The target is an ArsC/Spx/MgsR family protein from Vitreoscilla.

Target sequence: MKYRYYHNEACSKSRAALALLTAAGVSVECVRYLEQVPTAAEIVGLAQRLAVPVHELVRSNEAEYAEFAHIDVGDDAAWAAAIQAQPRLLQRPILLNDVSAVICRPPELALTWLAQQGHERA

Starting nanobody binder, numbered sequentially along the chain: EVQLQASGGGLVQAGGSLRLSCAASRSLSDFLLMGWYRQAPGKQRELVASIILNDMTFYPDSVKGRFAISRDNAENTVYLQMNSLKPEDTAVYYCNTIDSPLEEFWGQGTQVTVSS

The predicted pose of the binder on its target:
Amino acid sequence: MKYRYYHNEACSKSRAALALLTAAGVSVECVRYLEQVPTAAEIVGLAQRLAVPVHELVRSNEAEYAEFAHIDVGDDAAWAAAIQAQPRLLQRPILLNDVSAVICRPPELALTWLAQQGHERA
Amino acid sequence: EVQLQASGGGLVQAGGSLRLSCAASRSLSDFLLMGWYRQAPGKQRELVASIILNDMTFYPDSVKGRFAISRDNAENTVYLQMNSLKPEDTAVYYCNTIDSPLEEFWGQGTQVTVSS
Repeated sequence: MKYRYYHNEACSKSRAALALLTAAGVSVECVRYLEQVPTAAEIVGLAQRLAVPVHELVRSNEAEYAEFAHIDVGDDAAWAAAIQAQPRLLQRPILLNDVSAVICRPPELALTWLAQQGHERA
Repeated sequence: EVQLQASGGGLVQAGGSLRLSCAASRSLSDFLLMGWYRQAPGKQRELVASIILNDMTFYPDSVKGRFAISRDNAENTVYLQMNSLKPEDTAVYYCNTIDSPLEEFWGQGTQVTVSS
């Protein structure tokens, strides 16, 4: 099974969850989303895998949030565009496969989520 | 504070089997992850098996299908069953754990020597 991991090296929780994945022996395709910015469509896809509105992926404590604070929290397309425009807004880390995702806050949720993915050619 | 005691190493002929044990001083339910590593002289330490919640397990290709990690919560012990052993499996084997506040604990090593 292929895993992707949205990573920020400056974030202690992102480093900790990645270290747990490494210690478990799990390989991930690491996406440094501040450098390789996800498209609005990819951001909608993250929210769908998380089964949450896109606004749940938004870090409202970032200074960049104020520019978009007028957007209806239910407007997924507008918030996905906002995150694409200001990727610092994206909550991290996010671990995902083709069908689901988890925000690894706290970091141990990376392992809890993996345990739920079933055992196949680990 | 966690004590891990690894045992069960020894000398075995190629094709043979060994079972390693790692006894923990605390309930295994306290740990997010338990693993077995090995280190041959002059080589970097490498992961050979891990077990996480719900007994989900992981193995590198070099040992997949030959090694099996398991645990016994009643005995506070993690096992590594090693089958079809090859001379390149010769190493010191270590167990480790990571707990909820993400502290890492290591056991002392147990030597496995596989002769041709």

All structures and binding effects described here come from computation, and none has been measured.

The first step mutates the binder from L to R at position 33 in CDR1 and from L to W at position 53 in CDR2. The model predicts greatly impaired binding. In the starting design, binder L33 rests against target A23 and A24, and binder L53 against target T112. The variant has no reliable placement on the target. A charged group facing two alanines is a plausible cause, as is the bulk of tryptophan, but the two are not separated.

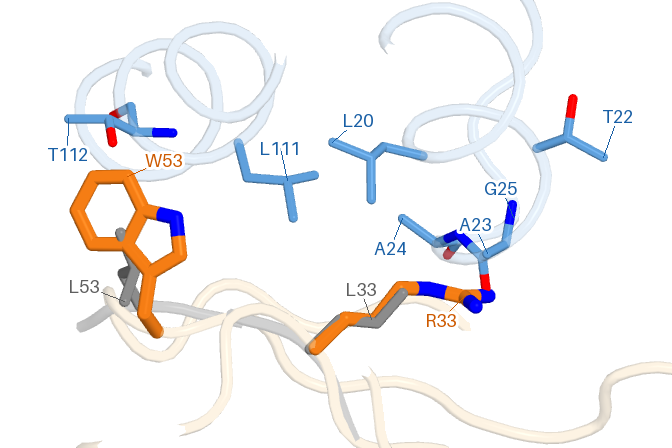
L to R at position 33 and L to W at position 53, overlaid on the earlier pose near target A23, A24 and T112, with old side chains gray, new ones orange and target residues blue. Here and below, any dashes link polar atoms that lie close in one sampled model; the text counts only contacts that most of the models share.

Carrying L to H at position 53 and F to A at position 58, the binder is predicted to bind far more weakly than the running best, still the starting design. No dependable complex emerges. Binder F58, in CDR2, covers target V26 and L114, and alanine probably leaves this hydrophobic patch exposed. Histidine also puts a polar ring where leucine meets target T112.

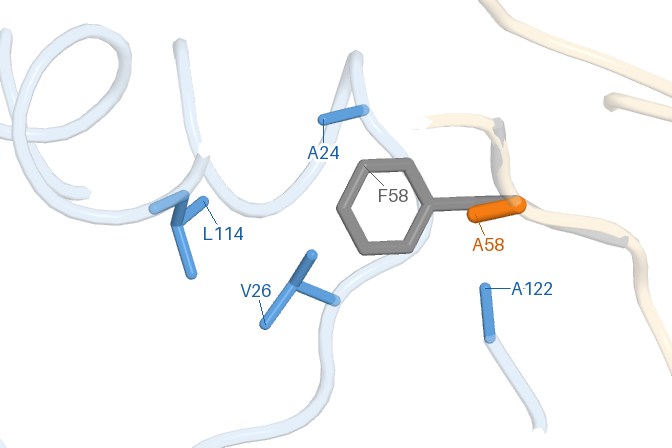
F to A at position 58, overlaid on the earlier pose near target V26 and L114.

Grafting L to V at positions 33 and 53, N to M at position 54 and D to L at position 99 onto the running best improves its predicted grip. Binder V33 keeps target A23 and trades A24 for L111, while binder V53 only grazes target L111, T112 and A115. Binder M54 lies against target A115, which asparagine merely brushed, and position 99 in CDR3 remains out of steady contact. Elsewhere, binder L32 gains target L20, and binder D55 and T57 form backbone-to-backbone hydrogen bonds with target A122 and E120, respectively. Binder I52, M56 and I98 give up target A115, L114 and L20, in that order. The shorter valines may let CDR2 settle against the target's C-terminal tail, although no single mutation can be credited. All four are carried forward.

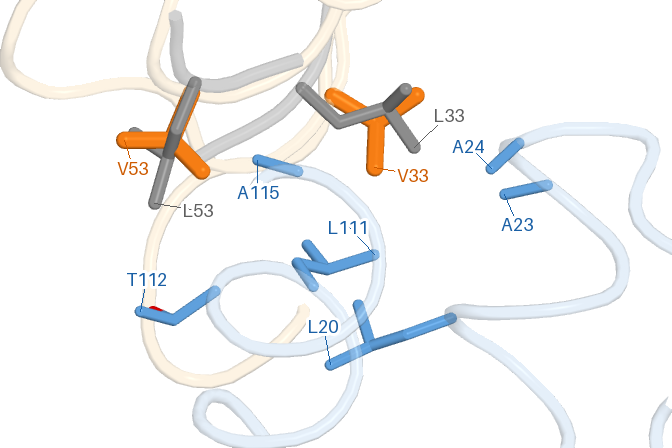
L to V at positions 33 and 53, with target A23, A24, L111, T112 and A115.

For the variant with I to F at position 52, M to W at position 56, I to M at position 98 and L to R at position 102, predicted binding strength shrinks sharply. In the running best, binder I52 meets target L111, binder M56 lies along target A115 and G118 to E120, and binder I98 touches target A23. Binder L102 has no steady partner. The variant cannot be placed with confidence, perhaps because two large rings crowd CDR2.

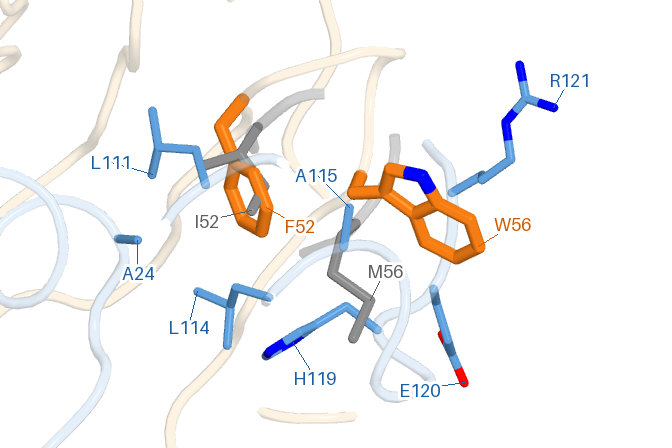
M to W at position 56 and I to F at position 52, with target L111, A115, H119 and E120.

The computed binding verdict for S to F at position 50 is a severe worsening. Binder S50, in CDR2, sits against target A24 and hydrogen-bonds to its backbone. Phenylalanine removes the hydroxyl and adds a large ring at this close approach, and the model finds no trustworthy arrangement. Because the mutation is alone, it shows that this position matters, probably through both size and hydrogen bonding.

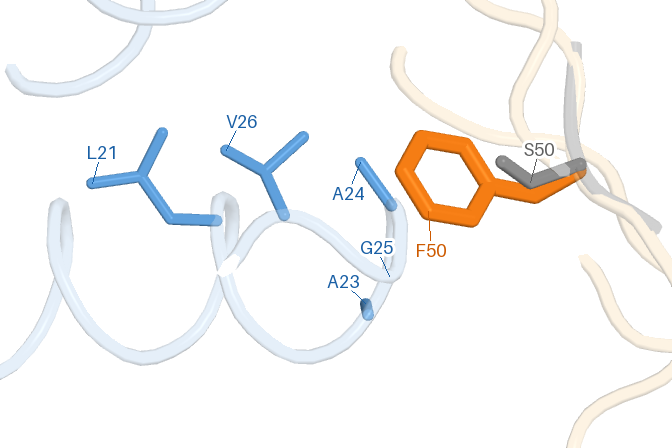
S to F at position 50, overlaid on the earlier pose near target A23, A24 and G25.

Combining V to I at position 33, V to P at position 53, M to L at position 56 and F to N at position 58 is a large predicted loss for binding. Binder I33 adds target L20 and A24 to its partners, and binder P53 settles on target L111. Binder I52 also gains target A24, while N58 replaces the ring's contacts with target A24 and V26 by a hydrogen bond to the A24 backbone. However, binder L56 retains only target G118, and binder D55 and T57 lose their hold on the tail. The added contacts apparently do not compensate for the lost aromatic cover and tail pairing.

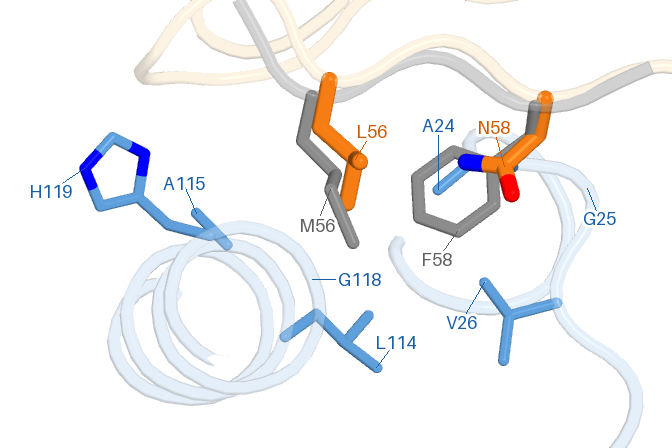
M to L at position 56 and F to N at position 58, with target A24, V26, A115 and G118.

Model output for D to Q at position 55 indicates heavily impaired binding, with no well-defined complex. Binder D55 bonds to target A122 through its backbone, which glutamine could also do in principle, so the contacts do not explain the result. Aspartate may help shape the CDR2 turn, or its charge may suit nearby target R121.

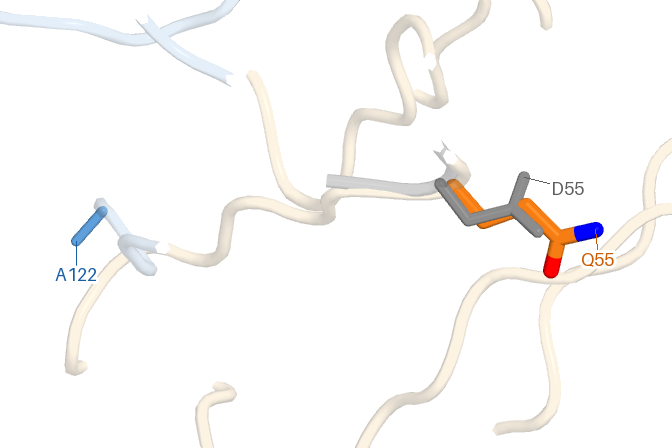
D to Q at position 55, with target A122.

With L to G at position 32, the binder is expected to bind less well than the running best. Binder L32, in CDR1, spans target L20 and E108, whereas glycine only skims target L111. Binder V33 gains target A24 as binder F58 loses it, and binder M54 and V33's distant neighbor M56 pick up target R121, the former through a backbone hydrogen bond. These adjustments seem insufficient to replace the nonpolar surface that leucine buries between two target helices.

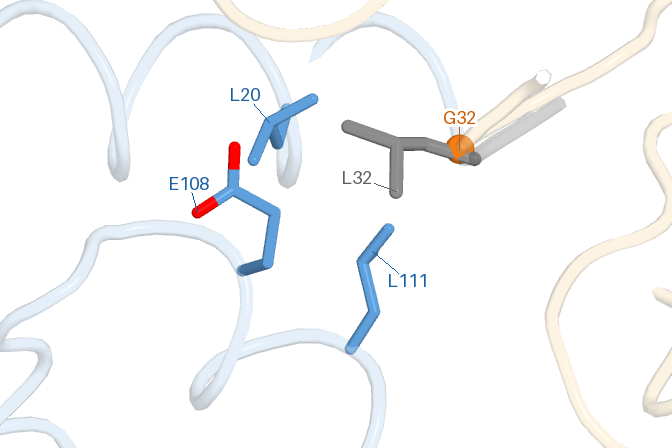
L to G at position 32, with target L20, E108 and L111.

Introducing T to Q at position 57 and I to L at position 98 leaves the predicted grip about the same, and neither mutation is kept. Binder L98 touches target A23 as isoleucine does. Binder Q57 loses the backbone bond to target E120 and the contact with A122, and binder D55 loses its bond to the tail too. Meanwhile, binder F58 gains target L114 and binder P101 gains target L20. Hydrophobic contact elsewhere may therefore offset the loss of tail pairing.

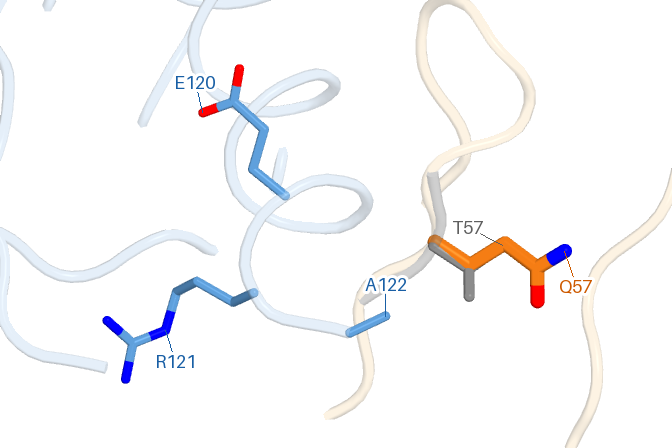
T to Q at position 57, with target E120, R121 and A122.

For the variant with D to F at position 55 and I to V at position 98, computed binding strength falls steeply. Binder D55 pairs with target A122 and binder I98 touches target A23 beforehand, but the variant's position is too uncertain to assign contacts. The earlier glutamine result makes the loss of aspartate the likelier cause, though valine is not tested alone.

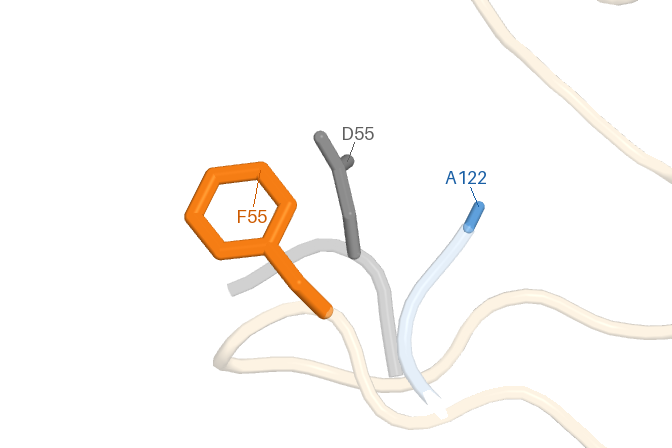
D to F at position 55, overlaid on the earlier pose near target A122.

For V to Y at position 53, the predicted verdict is worsened binding. Tyrosine makes firmer contact with target T112 than valine does, yet binder D55 and T57 lose their backbone bonds to the tail, and T57 leaves target A122. The ring may prop CDR2 away from the target, so that a local gain costs contacts farther along the loop.

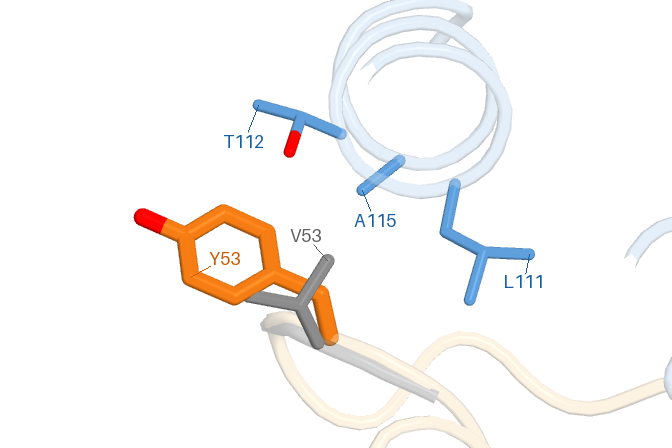
V to Y at position 53, with target L111, T112 and A115.

The combination of L to M at position 32, S to E at position 50, T to S at position 57 and S to F at position 100 is a major loss for modelled binding. No credible complex forms. The first three positions engage target L20 and E108, A24, and the tail, respectively, while binder S100 has no steady contact. Glutamate is a reasonable suspect, since it puts a longer, charged side chain against the target A24 backbone, but it is not isolated.

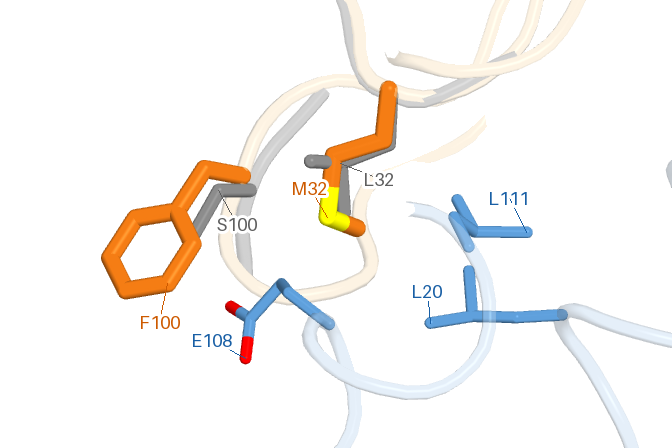
L to M at position 32 and S to F at position 100, overlaid on the earlier pose near target L20, E108 and L111.

For I to V at position 98 with S to T at position 100, the model reports improved binding. Binder V98 only brushes target L20 and A23, where isoleucine rests against A23, and position 100 still has no steady partner. The gains appear elsewhere, with binder P101 on target L20 and binder F58 on target L114. The effect is thus probably indirect, perhaps through the shape of CDR3. Both mutations enter the running best, and the tolerance of V98 here further implicates F55 in the earlier pairing.

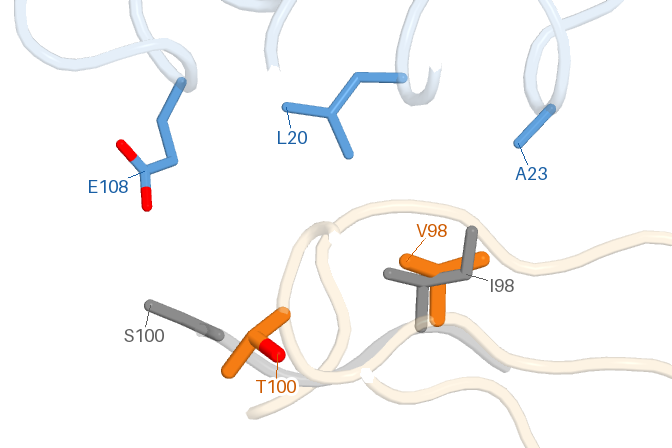
I to V at position 98 and S to T at position 100, with target L20, A23 and E108.

Carrying L to M at position 32 and V to L at position 33, the binder is much poorer in predicted binding than the running best. Binder M32 keeps target L20 and E108, and binder L33 keeps target A23 and L111 while adding A24. These contacts do not account for the decline. Methionine's flexibility or crowding by leucine could contribute.

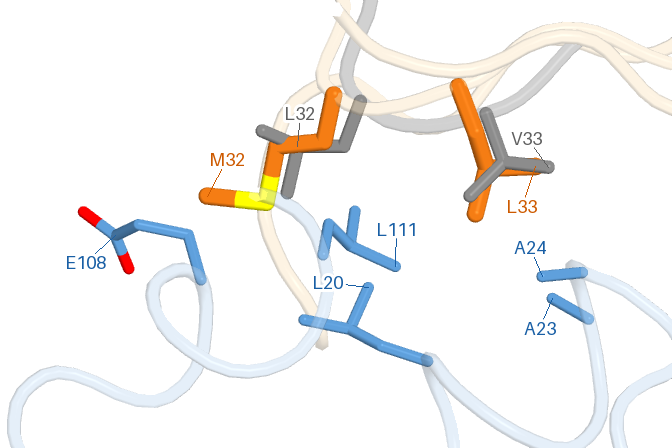
V to L at position 33 and L to M at position 32, with target L20, A23, A24, E108 and L111.

Grafting D to E at position 55 and T to W at position 57 onto the running best greatly loosens its computed grip. In the current model, binder D55 lightly contacts target R121, and binder T57 hydrogen-bonds to the backbone of target E120. The variant has no reliable placement. Glutamate preserves the charge, so charge at position 55 may not suffice, although tryptophan's bulk beside the tail could equally be responsible.

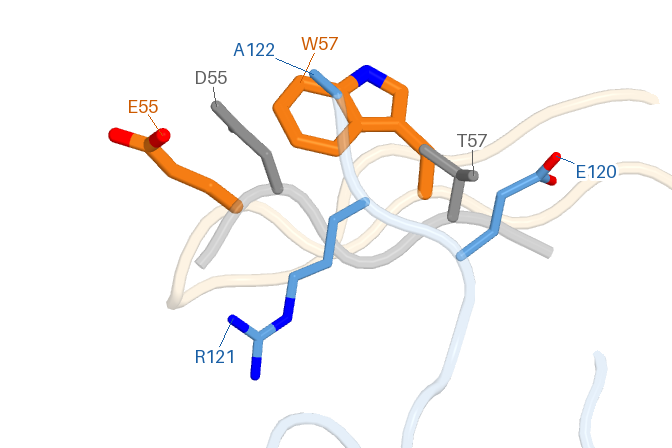
T to W at position 57 and D to E at position 55, with target E120, R121 and A122.

With L to N at position 32, V to L at position 53, T to K at position 57 and P to W at position 101, expected binding strength drops markedly. The model cannot settle on a complex. Asparagine makes a hydrophobic contact with target L20 polar, and tryptophan replaces the compact binder P101 that lies on target A16 and L20. The other mutations lengthen side chains near target T112 and E120, and any of the four may contribute.

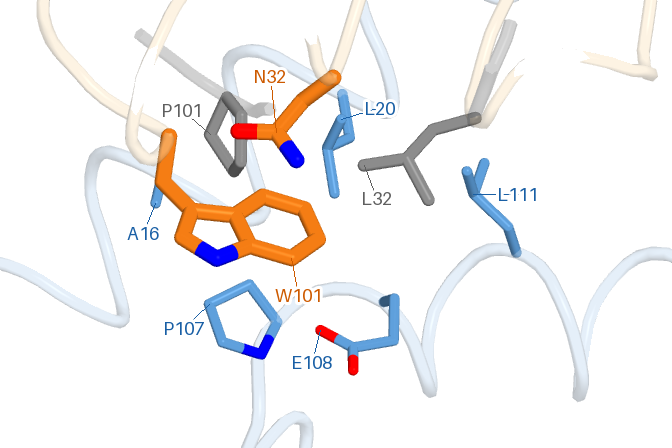
P to W at position 101 and L to N at position 32, with target A16, L20 and E108.

The modelled verdict on M to V at position 56 is improved binding. Binder V56 retains methionine's contacts with target A115 and H119 and adds R121. A short, branched side chain probably fits the junction of helix and tail with less flexibility to lose, and it may favor the extended backbone used in tail pairing. The mutation is carried forward.

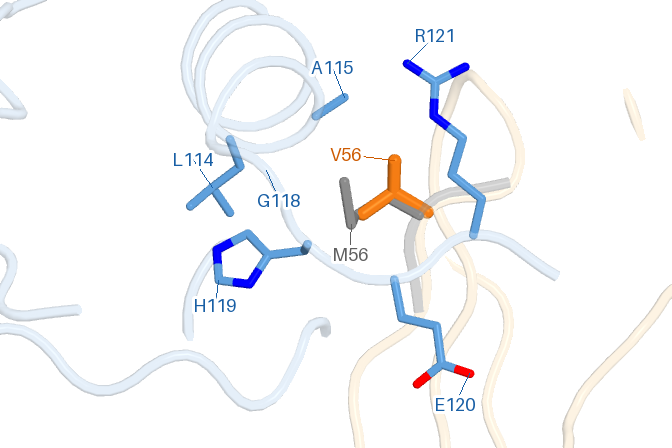
M to V at position 56, with target A115, H119 and R121.

Making V to Y at position 33, S to G at position 50, T to S at position 57 and V to A at position 98 is a heavy loss for predicted binding. The variant yields no convincing complex. Tyrosine likely crowds the space binder V33 occupies between target A23 and L111, and glycine removes the hydroxyl that bonds to target A24. The remaining mutations trim side chains near the tail and target L20, with individual effects unresolved.

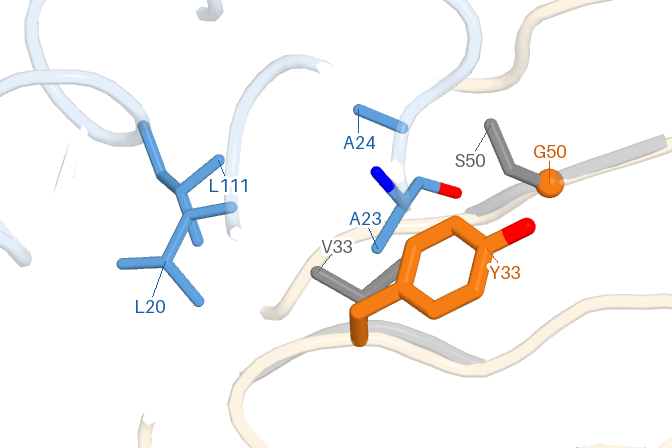
V to Y at position 33 and S to G at position 50, overlaid on the earlier pose near target A23, A24 and L111.

The best design overall is the one obtained with M to V at position 56. It also carries V33, V53, M54, V98, L99 and T100, has a confidently modelled interface, and is predicted to bind far better than the starting design.

Final sequence: EVQLQASGGGLVQAGGSLRLSCAASRSLSDFLVMGWYRQAPGKQRELVASIIVMDVTFYPDSVKGRFAISRDNAENTVYLQMNSLKPEDTAVYYCNTVLTPLEEFWGQGTQVTVSS

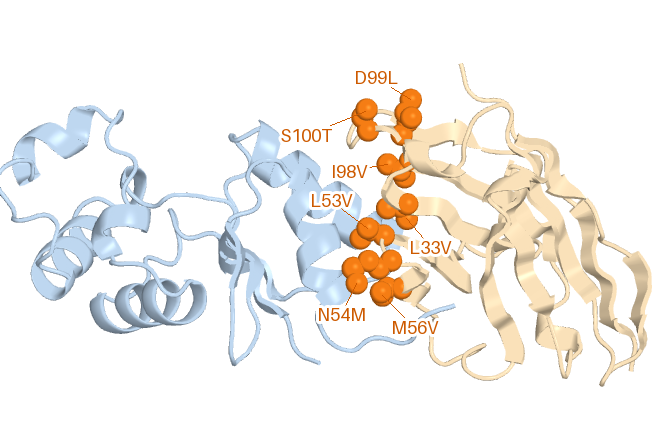
The final complex, with the target pale blue, the binder pale orange and side chains that differ from the start as orange spheres.

The predictions favor compact, mostly nonpolar side chains against the target helices bearing A16 to A24 and E108 to A115. Binder L32 spans target L20 and E108, binder V33 and I52 meet target L111, and binder P101 covers target A16 and L20. Position 50 suits a small hydroxyl-bearing residue that reaches the target A24 backbone, while position 58 suits an aromatic ring over target A24, V26 and H119.

Toward the target's tail, the predictions favor small V53 beside target T112, with M54 and V56 against target A115 and R121. Binder D55 and T57 pair with the backbones of target A122 and E120, and aspartate at position 55 appears harder to replace than threonine at position 57. The predictions disfavor aromatic bulk at positions 50 and 53, loss of the side chain at position 32 and replacement of D55. Larger residues at positions 33, 52 and 56 also appear unfavorable, although that evidence comes from combined mutations. An added contact is not in itself a predicted gain, particularly when it costs the pairing of CDR2 with the tail.